The target was Baculoviral IAP repeat containing 5.

Target sequence: MEALLKELLSMYNYESRLRTFTNWPFVKNCKCTPENMAKAGFIHCRSANEPDVAKCFFCLIELEGWEPNDDPREEHAKRCSCGFLSLTKRFDDLTMEEYYMLEMMRLRIFLVSVK

Starting antibody Fv, numbered sequentially along each chain: VH: EVQLVESGGGLVQPGGSLRLSCAASGFTTSPGSMNWVRQAPGKGLEWVGEISYKDGKDTTHYAESVKGRFTISRDDSKNSLYLQMNSLKTEDTAVYYCARAKRIIFPGLGPVGDFSPWGQGTTVTVSS VL: DIVMTQTPLSLSVTPGQPASISCKSSQSLLYLQGINVLNWVLQKPGQSPQRLIYEASNRASGVPDRFSGSGSGTDFTLKISRVEAEDVGVYYCMQGFPPYTFGQGTKLEIK

Structure prediction before any mutation:
């Protein structure tokens, strides 16, 4: 439980999300590079047999079947009102109040999804 | 660049068998959802079947019109999808396309999707 | 299975004029808030099918902005604001809940 919460919180960090992209097939001549994927809130769903599956750490949407011309931010934004995508500053620069508001938005997304 | 190329089509008599292949490049066929879709001459598109990875294994589903006669499989070492067609009928005459499903998966809901890319198609003719 | 019904089944349009195709499903295609899993596929003469519109209103890469999709629930529409000669072909709607099903197709021709 505590280890899972720490891992979840660490995924607010861009570099932590970027490190999840091992063996990602789209590294050049494409919009869906690991860097752009991580900027859009995605983490790589690591598996020997899942090289092109990514999940948003915040809203948990999973997208499969990426193509070189898919823009990660656009594809994410088309599918949900993700609070992470609305951030205008770095996670480290959030006040405690801003952080709690962000997490409340995340909970609302989750509660609506499971109803 | 993602691409699918079908092969193995041809002329076969009713009751015969034929095996279609679909080679993928630019992505892997497993564990994603790979599909066969066919189009009879002068007719619309008809989904034939799907193979996808679920709960640790490949799972297949078929249209009622082909269930029991057609089998979808894939070979990860060749990055290829196969359609084994047995007990062929004249009604199975069609161009057969393979297609990858681009899917959305949300926790607690089943996957949904559409197809991209599509292959170029391979023609199967079943006639006496 | 979800039944998809397209109207009309055939269209003949003067170049530069608008075209509209309706697709109705036998049950709601709403997956999640704002996501309607209705897709449009174009098959040009002699070619394989190609992705045109996904999730009711999103244009696939390379699709001109004269194509637009709309609708929700069970009623969907594809519109072409100004038909060009290259738009000829057969348009299919497809619902995205496995097992996937297609409409009958609408053949677009130039007058």
């Amino acid at each position: 439980m505590e280890a899972l919460l720490k891992e979840l919180l660490s995924m607010y960090n861009y570099e932590s999300r970027l490190r999840t992209f091992t063996n990602w097939p789209f590294v050049k001549n494409c919009k869906c590079t690991p860097e752009n994927m991580a900027k859009a809130g995605f983490i790589h769903c690591r598996s020997a047999n899942e090289p092109d599956v990514a999940k948003c750490f915040f809203c948990l949407i999973e997208l499969e079947g990426w193509e070189p011309n898919d823009d990660p931010r656009e594809e994410h934004a088309k599918r949900c009102s993700c609070g992470f995508l609305s951030l205008t500053k770095r996670f480290d620069d959030l006040t405690m109040e801003e952080y709690y508001m962000l997490e409340m938005m995340r909970l609302r997304i989750f509660l609506v999804s499971v109803k | 660049e993602v691409q699918l190329v079908e092969s193995g089509g041809g002329l076969v008599q009713p009751g015969g068998s034929l095996r279609l292949s679909c080679a993928a490049s630019g992505f892997t066929t497993s564990p994603g959802s790979m599909n066969w879709v066919r189009q009879a001459p002068g007719k619309g598109l008809e989904w034939v079947g799907e193979i996808s990875y679920k709960d640790g294994k490949d799972t297949t589903h078929y249209a009622e019109s082909v269930k029991g006669r057609f089998t979808i499989s894939r070979d990860d070492s060749k990055n290829s999808l196969y359609l084994q067609m047995n007990s062929l009928k004249t009604e199975d005459t069609a161009v057969y396309y393979c297609a990858r499903a681009k899917r959305i998966i949300f926790p607690g809901l089943g996957p949904v999707g559409d197809f991209s890319p599509w292959g170029q198609g391979t023609t199967v003719t079943v006639s006496s | 299975d979800i039944v998809m019904t397209q109207t009309p089944l055939s269209l003949s349009v003067t170049p530069g004029q608008p075209a509209s195709i309706s697709c109705k499903s036998s049950q709601s295609l709403l997956y999640l808030q704002g996501i309607n899993v209705l897709n449009w596929v174009l098959q040009k003469p002699g070619q394989s099918p190609q992705r045109l519109i996904y999730e009711a209103s999103n244009r696939a890469s390379g699709v001109p902005d004269r194509f637009s999709g709309s609708g929700s629930g069970t009623d969907f529409t594809l519109k072409i604001s100004r038909v060009e000669a290259e738009d000829v072909g057969v348009y299919y709607c497809m619902q995205g809940f496995p097992p996937y099903t297609f409409g009958q197709g609408t053949k677009l021709e130039i007058k």

All structures and effects reported here come from computed models of the interface, and none was measured.

## Design 1: VH R100Y/K102W

VH R100Y/K102W seemed to diminish predicted affinity sharply against the starting design, which remained the reference. In CDR-H3, R100 had formed salt bridges with target D52 and E67, and K102 with target D70. Both had also hydrogen-bonded to the target backbone. Aromatic rings probably suited this acidic patch poorly, but the variant could not be placed reliably, and the effects of the mutations could not be separated.

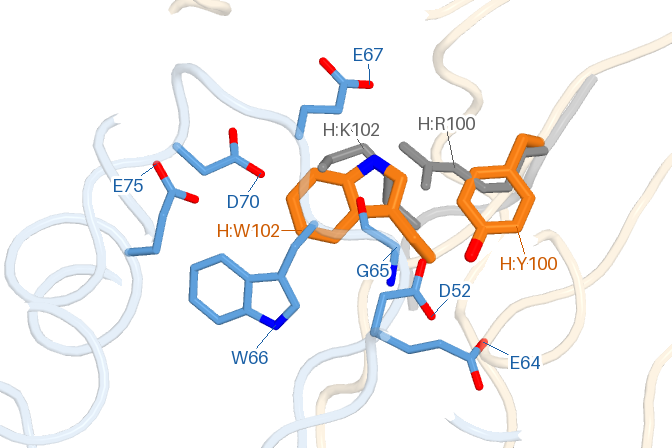
VH R100Y/K102W laid onto the reference pose near target D52, E67 and D70, with old side chains gray, new ones orange and target residues blue. These views use one predicted model apiece and draw its polar contacts as dashes; the description keeps to bonds found in a majority of the models.

## Design 2: VH K102I/P107V

Relative to the reference, VH K102I/P107V was predicted to be highly detrimental to binding and was dropped. Isoleucine lacks the amine with which K102 had engaged target D70 and the G65 backbone. Further along CDR-H3, valine replaced a proline that had rested against target L60. No dependable pose emerged, and either mutation could have been responsible.

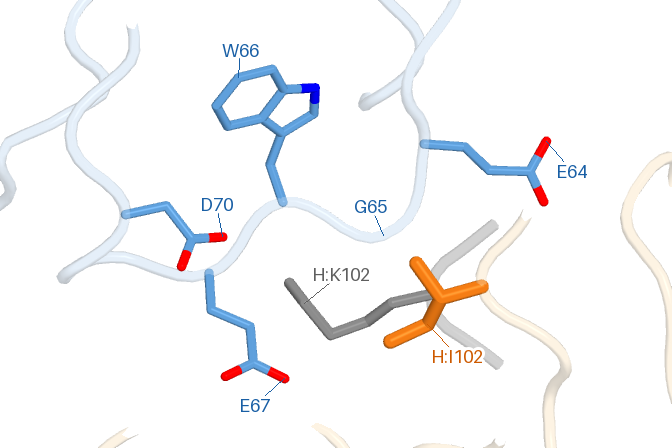
VH K102I beside target G65, E67 and D70.

## Design 3: VH R100Y

Following VH R100Y alone, modelled affinity fell far below that of the reference, so arginine stayed. This mutation was thus damaging even with VH K102 intact. The binding mode was uncertain, but a neutral tyrosine could not reproduce the salt bridges to target D52 and E67, a plausible reason for the loss.

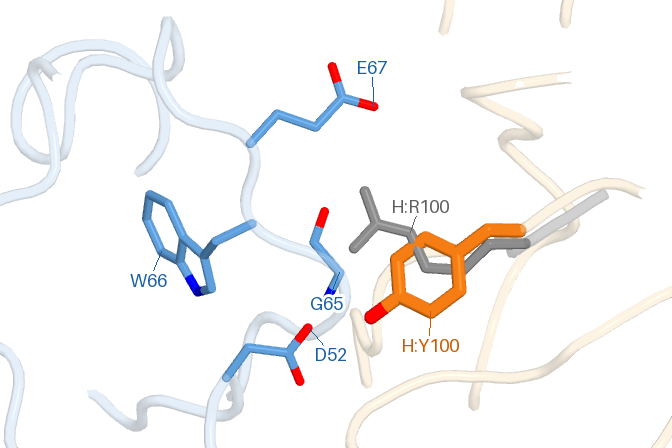
VH R100Y laid onto the reference pose, with target D52, G65, W66 and E67.

## Design 4: VL I35Y

VL I35Y appeared to lower predicted affinity and was not kept. I35, in CDR-L1, had packed against R79 on a target helix. The larger ring may have fitted poorly there, although the modelling gave no trustworthy pose in which to check this.

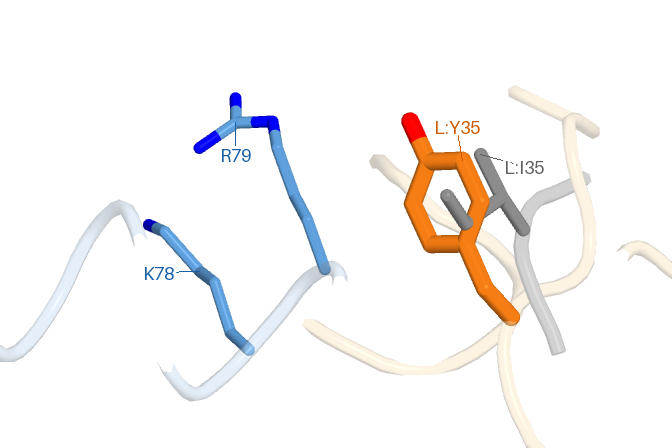
VL I35Y next to target K78 and R79.

## Design 5: VL Y54L

VL Y54L was expected to be very harmful to binding relative to the reference, which stood. This framework tyrosine had hydrogen-bonded to target E75 and K78. The variant's placement was unresolved, but a leucine side chain cannot make such bonds, suggesting that the hydroxyl mattered against this charged helix.

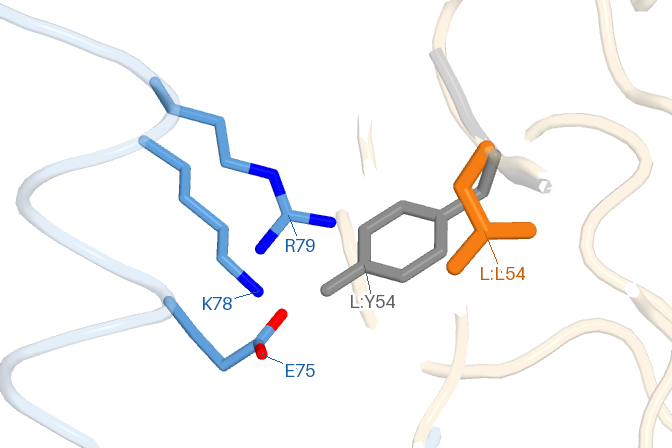
VL Y54L laid onto the reference pose, with target E75, K78 and R79.

## Design 6: VH A101R

Computed affinity increased following VH A101R, and this design became the reference. The CDR-H3 alanine had only grazed target E64, and arginine likewise just brushed E64 and G65. Elsewhere, VH S33 gained a hydrogen bond to target E64. VH R100 lost its bonds to target E67 and the G65 backbone, and VH K102 stopped packing against E67. These mixed changes did not clearly explain the gain, though extra positive charge may have complemented the acidic surface.

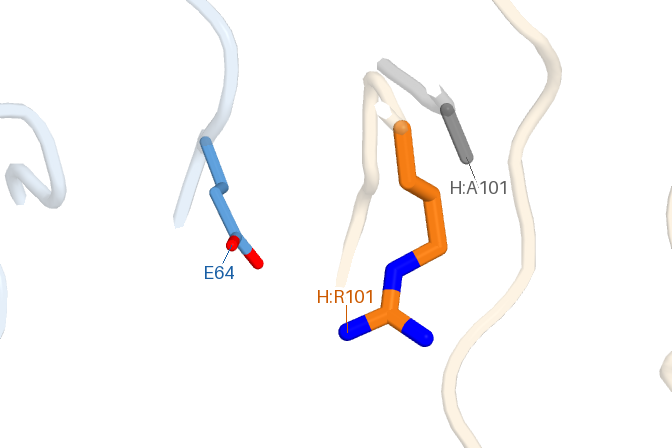
VH A101R near target E64.

## Design 7: VH I104V

VH I104V seemed to weaken predicted binding greatly, leaving design 6 as the reference. This CDR-H3 isoleucine had nestled against target I61, L63 and R79. Valine is shorter by a carbon and may have packed less well in this version of the loop, but without a reliable pose the size of the loss went unexplained.

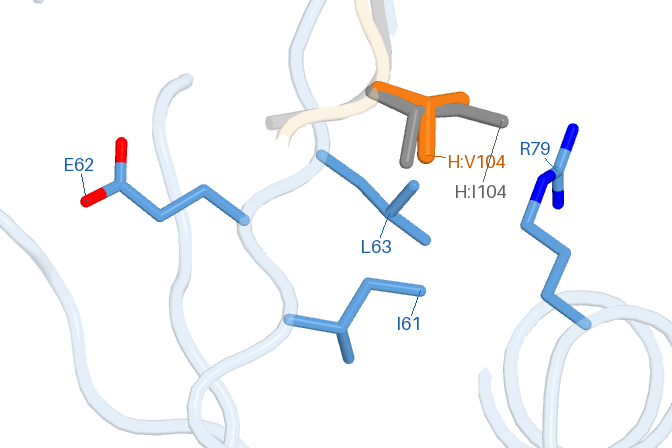
VH I104V among target I61, L63 and R79.

## Design 8: VH I105T/VL L32A

Relative to the reference, VH I105T/VL L32A was predicted to be highly beneficial, and both mutations were carried forward. In CDR-H3, T105 kept the main-chain hydrogen bond to target E62 but gave up isoleucine's packing against it. In CDR-L1, L32 had skimmed target R79, whereas A32 made no consistent contact. Neighbouring VL Q33 now met target C80, while VH I104 lost contact with target I61.

A small polar side chain may have suited the glutamate better, or alanine may have given CDR-L1 room to settle. Neither mutation was tried alone, so the credit belonged to the pair.

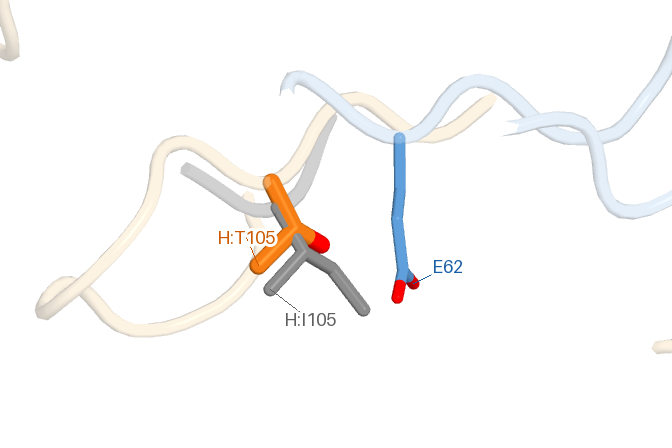
VH I105T alongside target E62.

## Design 9: VH R101G/I104Y

Predicted affinity was roughly maintained following VH R101G/I104Y, and design 8 remained the reference. Glycine, like arginine, made only glancing contact with target E64 and G65. Tyrosine kept the packing against target L63 and R79 and also reached I61. VH K102 regained packing against target E67, and VL Q33 added contact with target R79 and a hydrogen bond to the S81 backbone. These gains may have offset the lost charge, or each mutation may have been neutral.

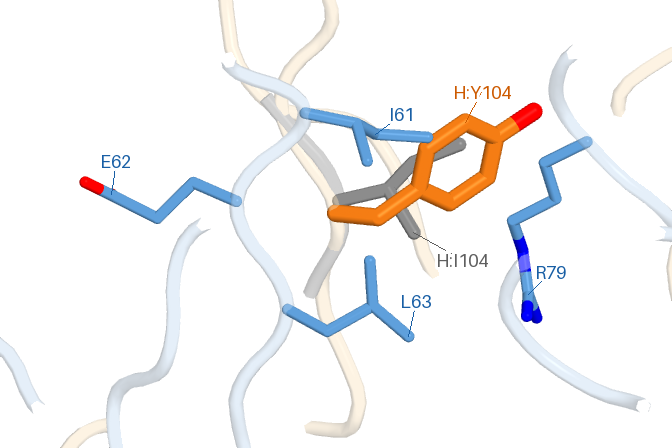
VH I104Y with target I61, L63 and R79.

## Design 10: VH K102Y

VH K102Y appeared to cut computed affinity steeply and was set aside. Lysine had made salt bridges with target E67 and D70 and a hydrogen bond to the G65 backbone. Tyrosine instead lay against target E64, G65 and R79 and hydrogen-bonded to R79. VH I104 also recovered contact with target I61, and VL R51 no longer sat near the like-charged target R79. That these changes failed to compensate suggested that lysine's charged amine mattered more than added packing.

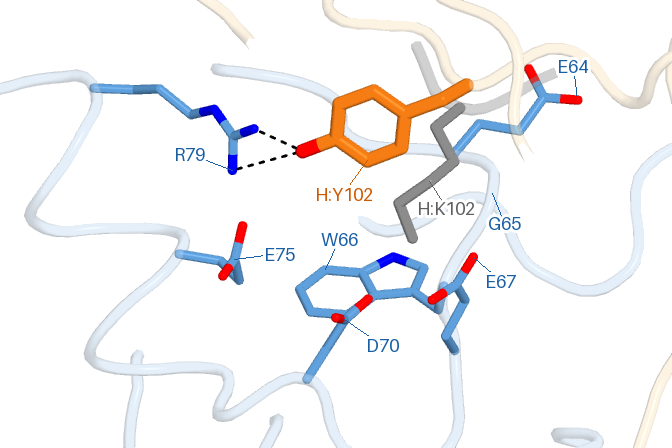
VH K102Y amid target E64, G65, E67, D70 and R79.

## Design 11: VH K102L/P107F

Compared with the reference, VH K102L/P107F was modelled as strongly unfavourable for binding and was discarded. Leucine removed the charge paired with target E67 and D70, while phenylalanine added bulk where proline had met target L60 and S113. The pose was too uncertain to interpret, and neither mutation was isolated, but the result matched the other designs lacking K102.

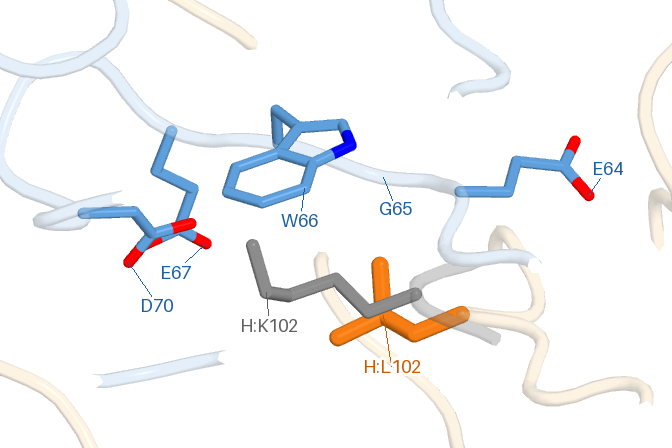
VH K102L near target G65, E67 and D70.

## Design 12: VH S30N/P107N

Following VH S30N/P107N, expected affinity decreased, and the reference was unchanged. In CDR-H1, N30 still touched target N49, but its hydrogen bond moved from the backbone of N49 to that of A48. N107 scarcely reached target L60 and S113, where proline had packed. New contacts arose between VH T29 and target P51, VH D58 and target N49, and VH I104 and target I61. Losing the proline's nonpolar packing may have outweighed them, though S30N could also have contributed.

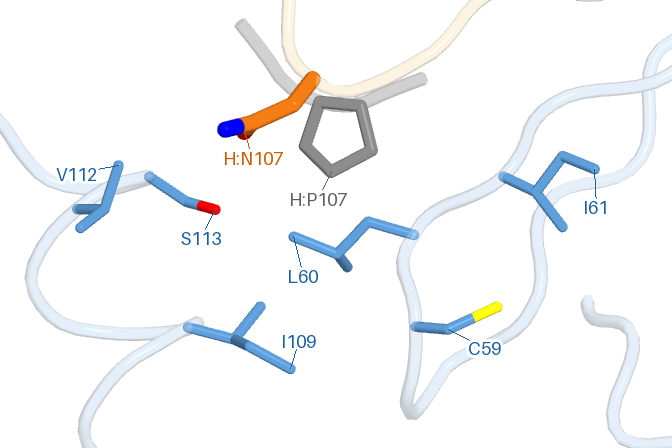
VH P107N with target L60, I109 and S113.

## Design 13: VH I104V

VH I104V, now made on design 8, seemed to enhance predicted affinity and gave the new reference. Isoleucine had packed against target L63 and R79, and valine contacted I61 as well. VH Y53 also gained a hydrogen bond to target N49.

The same mutation had fared far worse in design 7, whose background differed only by VH I105T/VL L32A. That pair may have shifted the loops so that a smaller side chain seated better. A mutation's result on one background therefore need not hold on another.

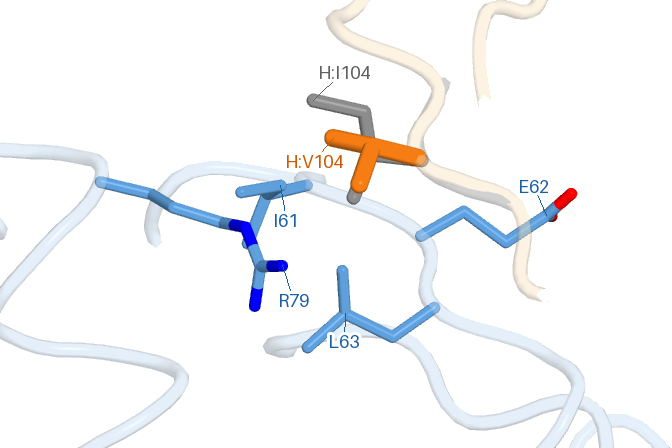
VH I104V beside target I61, L63 and R79.

## Design 14: VH Y53H/P107T

Relative to the reference, VH Y53H/P107T was predicted to be severely detrimental and was not retained. In CDR-H2, histidine preserved tyrosine's contacts with target N49 and E50, and its backbone added a hydrogen bond to E50. Threonine traded proline's packing against target L60, I109 and S113 for faint contact with L60, S113 and V114. This pointed to P107T as the likelier cause, although it was not tested alone.

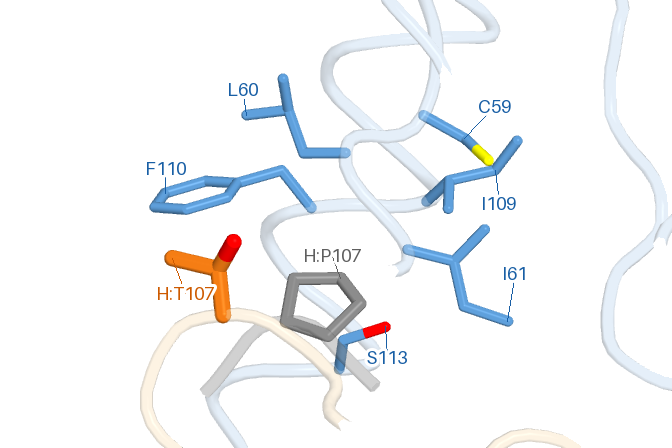
VH P107T near target L60, I109 and S113.

## The top-ranked design

Design 13 ranked highest, with predicted binding far better than at the start. It carried VH A101R/I104V/I105T and VL L32A.

Its sequence: VH: EVQLVESGGGLVQPGGSLRLSCAASGFTTSPGSMNWVRQAPGKGLEWVGEISYKDGKDTTHYAESVKGRFTISRDDSKNSLYLQMNSLKTEDTAVYYCARRKRVTFPGLGPVGDFSPWGQGTTVTVSS VL: DIVMTQTPLSLSVTPGQPASISCKSSQSLLYAQGINVLNWVLQKPGQSPQRLIYEASNRASGVPDRFSGSGSGTDFTLKISRVEAEDVGVYYCMQGFPPYTFGQGTKLEIK

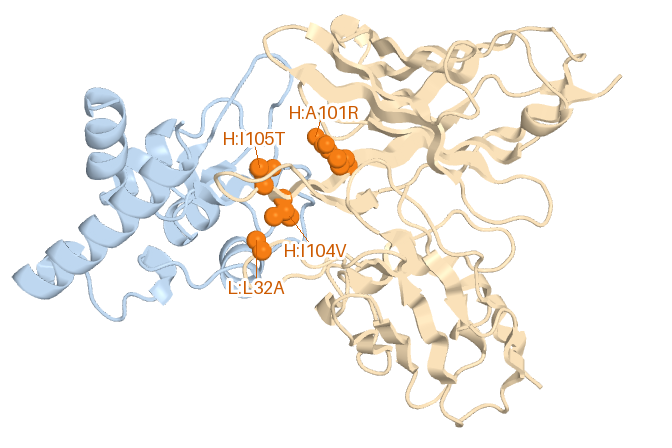
The whole final complex, with the target pale blue, the binder pale orange and side chains that differ from the start as orange spheres.

## What the predictions favoured

The predictions favoured a positively charged CDR-H3 against the target's acidic surface. In the confidently modelled final complex, VH R100 paired with target D52, VH R101 with E64, VH K102 with E67 and D70, and VH R103 with E62 and E64. The main chain of VH R103 and T105 hydrogen-bonded along the target strand at E64 and E62.

Beside these charges, they favoured nonpolar packing: VH V104 and F106 around target I61 and R79, and VH P107 against target L60, I109 and S113. Valine was preferred at VH 104 only alongside the small, polar VH T105 and small VL A32. On the flanks, VH Y53 hydrogen-bonded to target N49 and VL Y54 to target E75 and K78, while aliphatic VL I35 and acidic VL E55 met target R79.

The predictions argued against aromatic or aliphatic replacements for VH K102, tyrosine at VH 100 or VL 35, and leucine at VL 54. Every design that replaced VH P107 also ranked lower, though each carried a second mutation.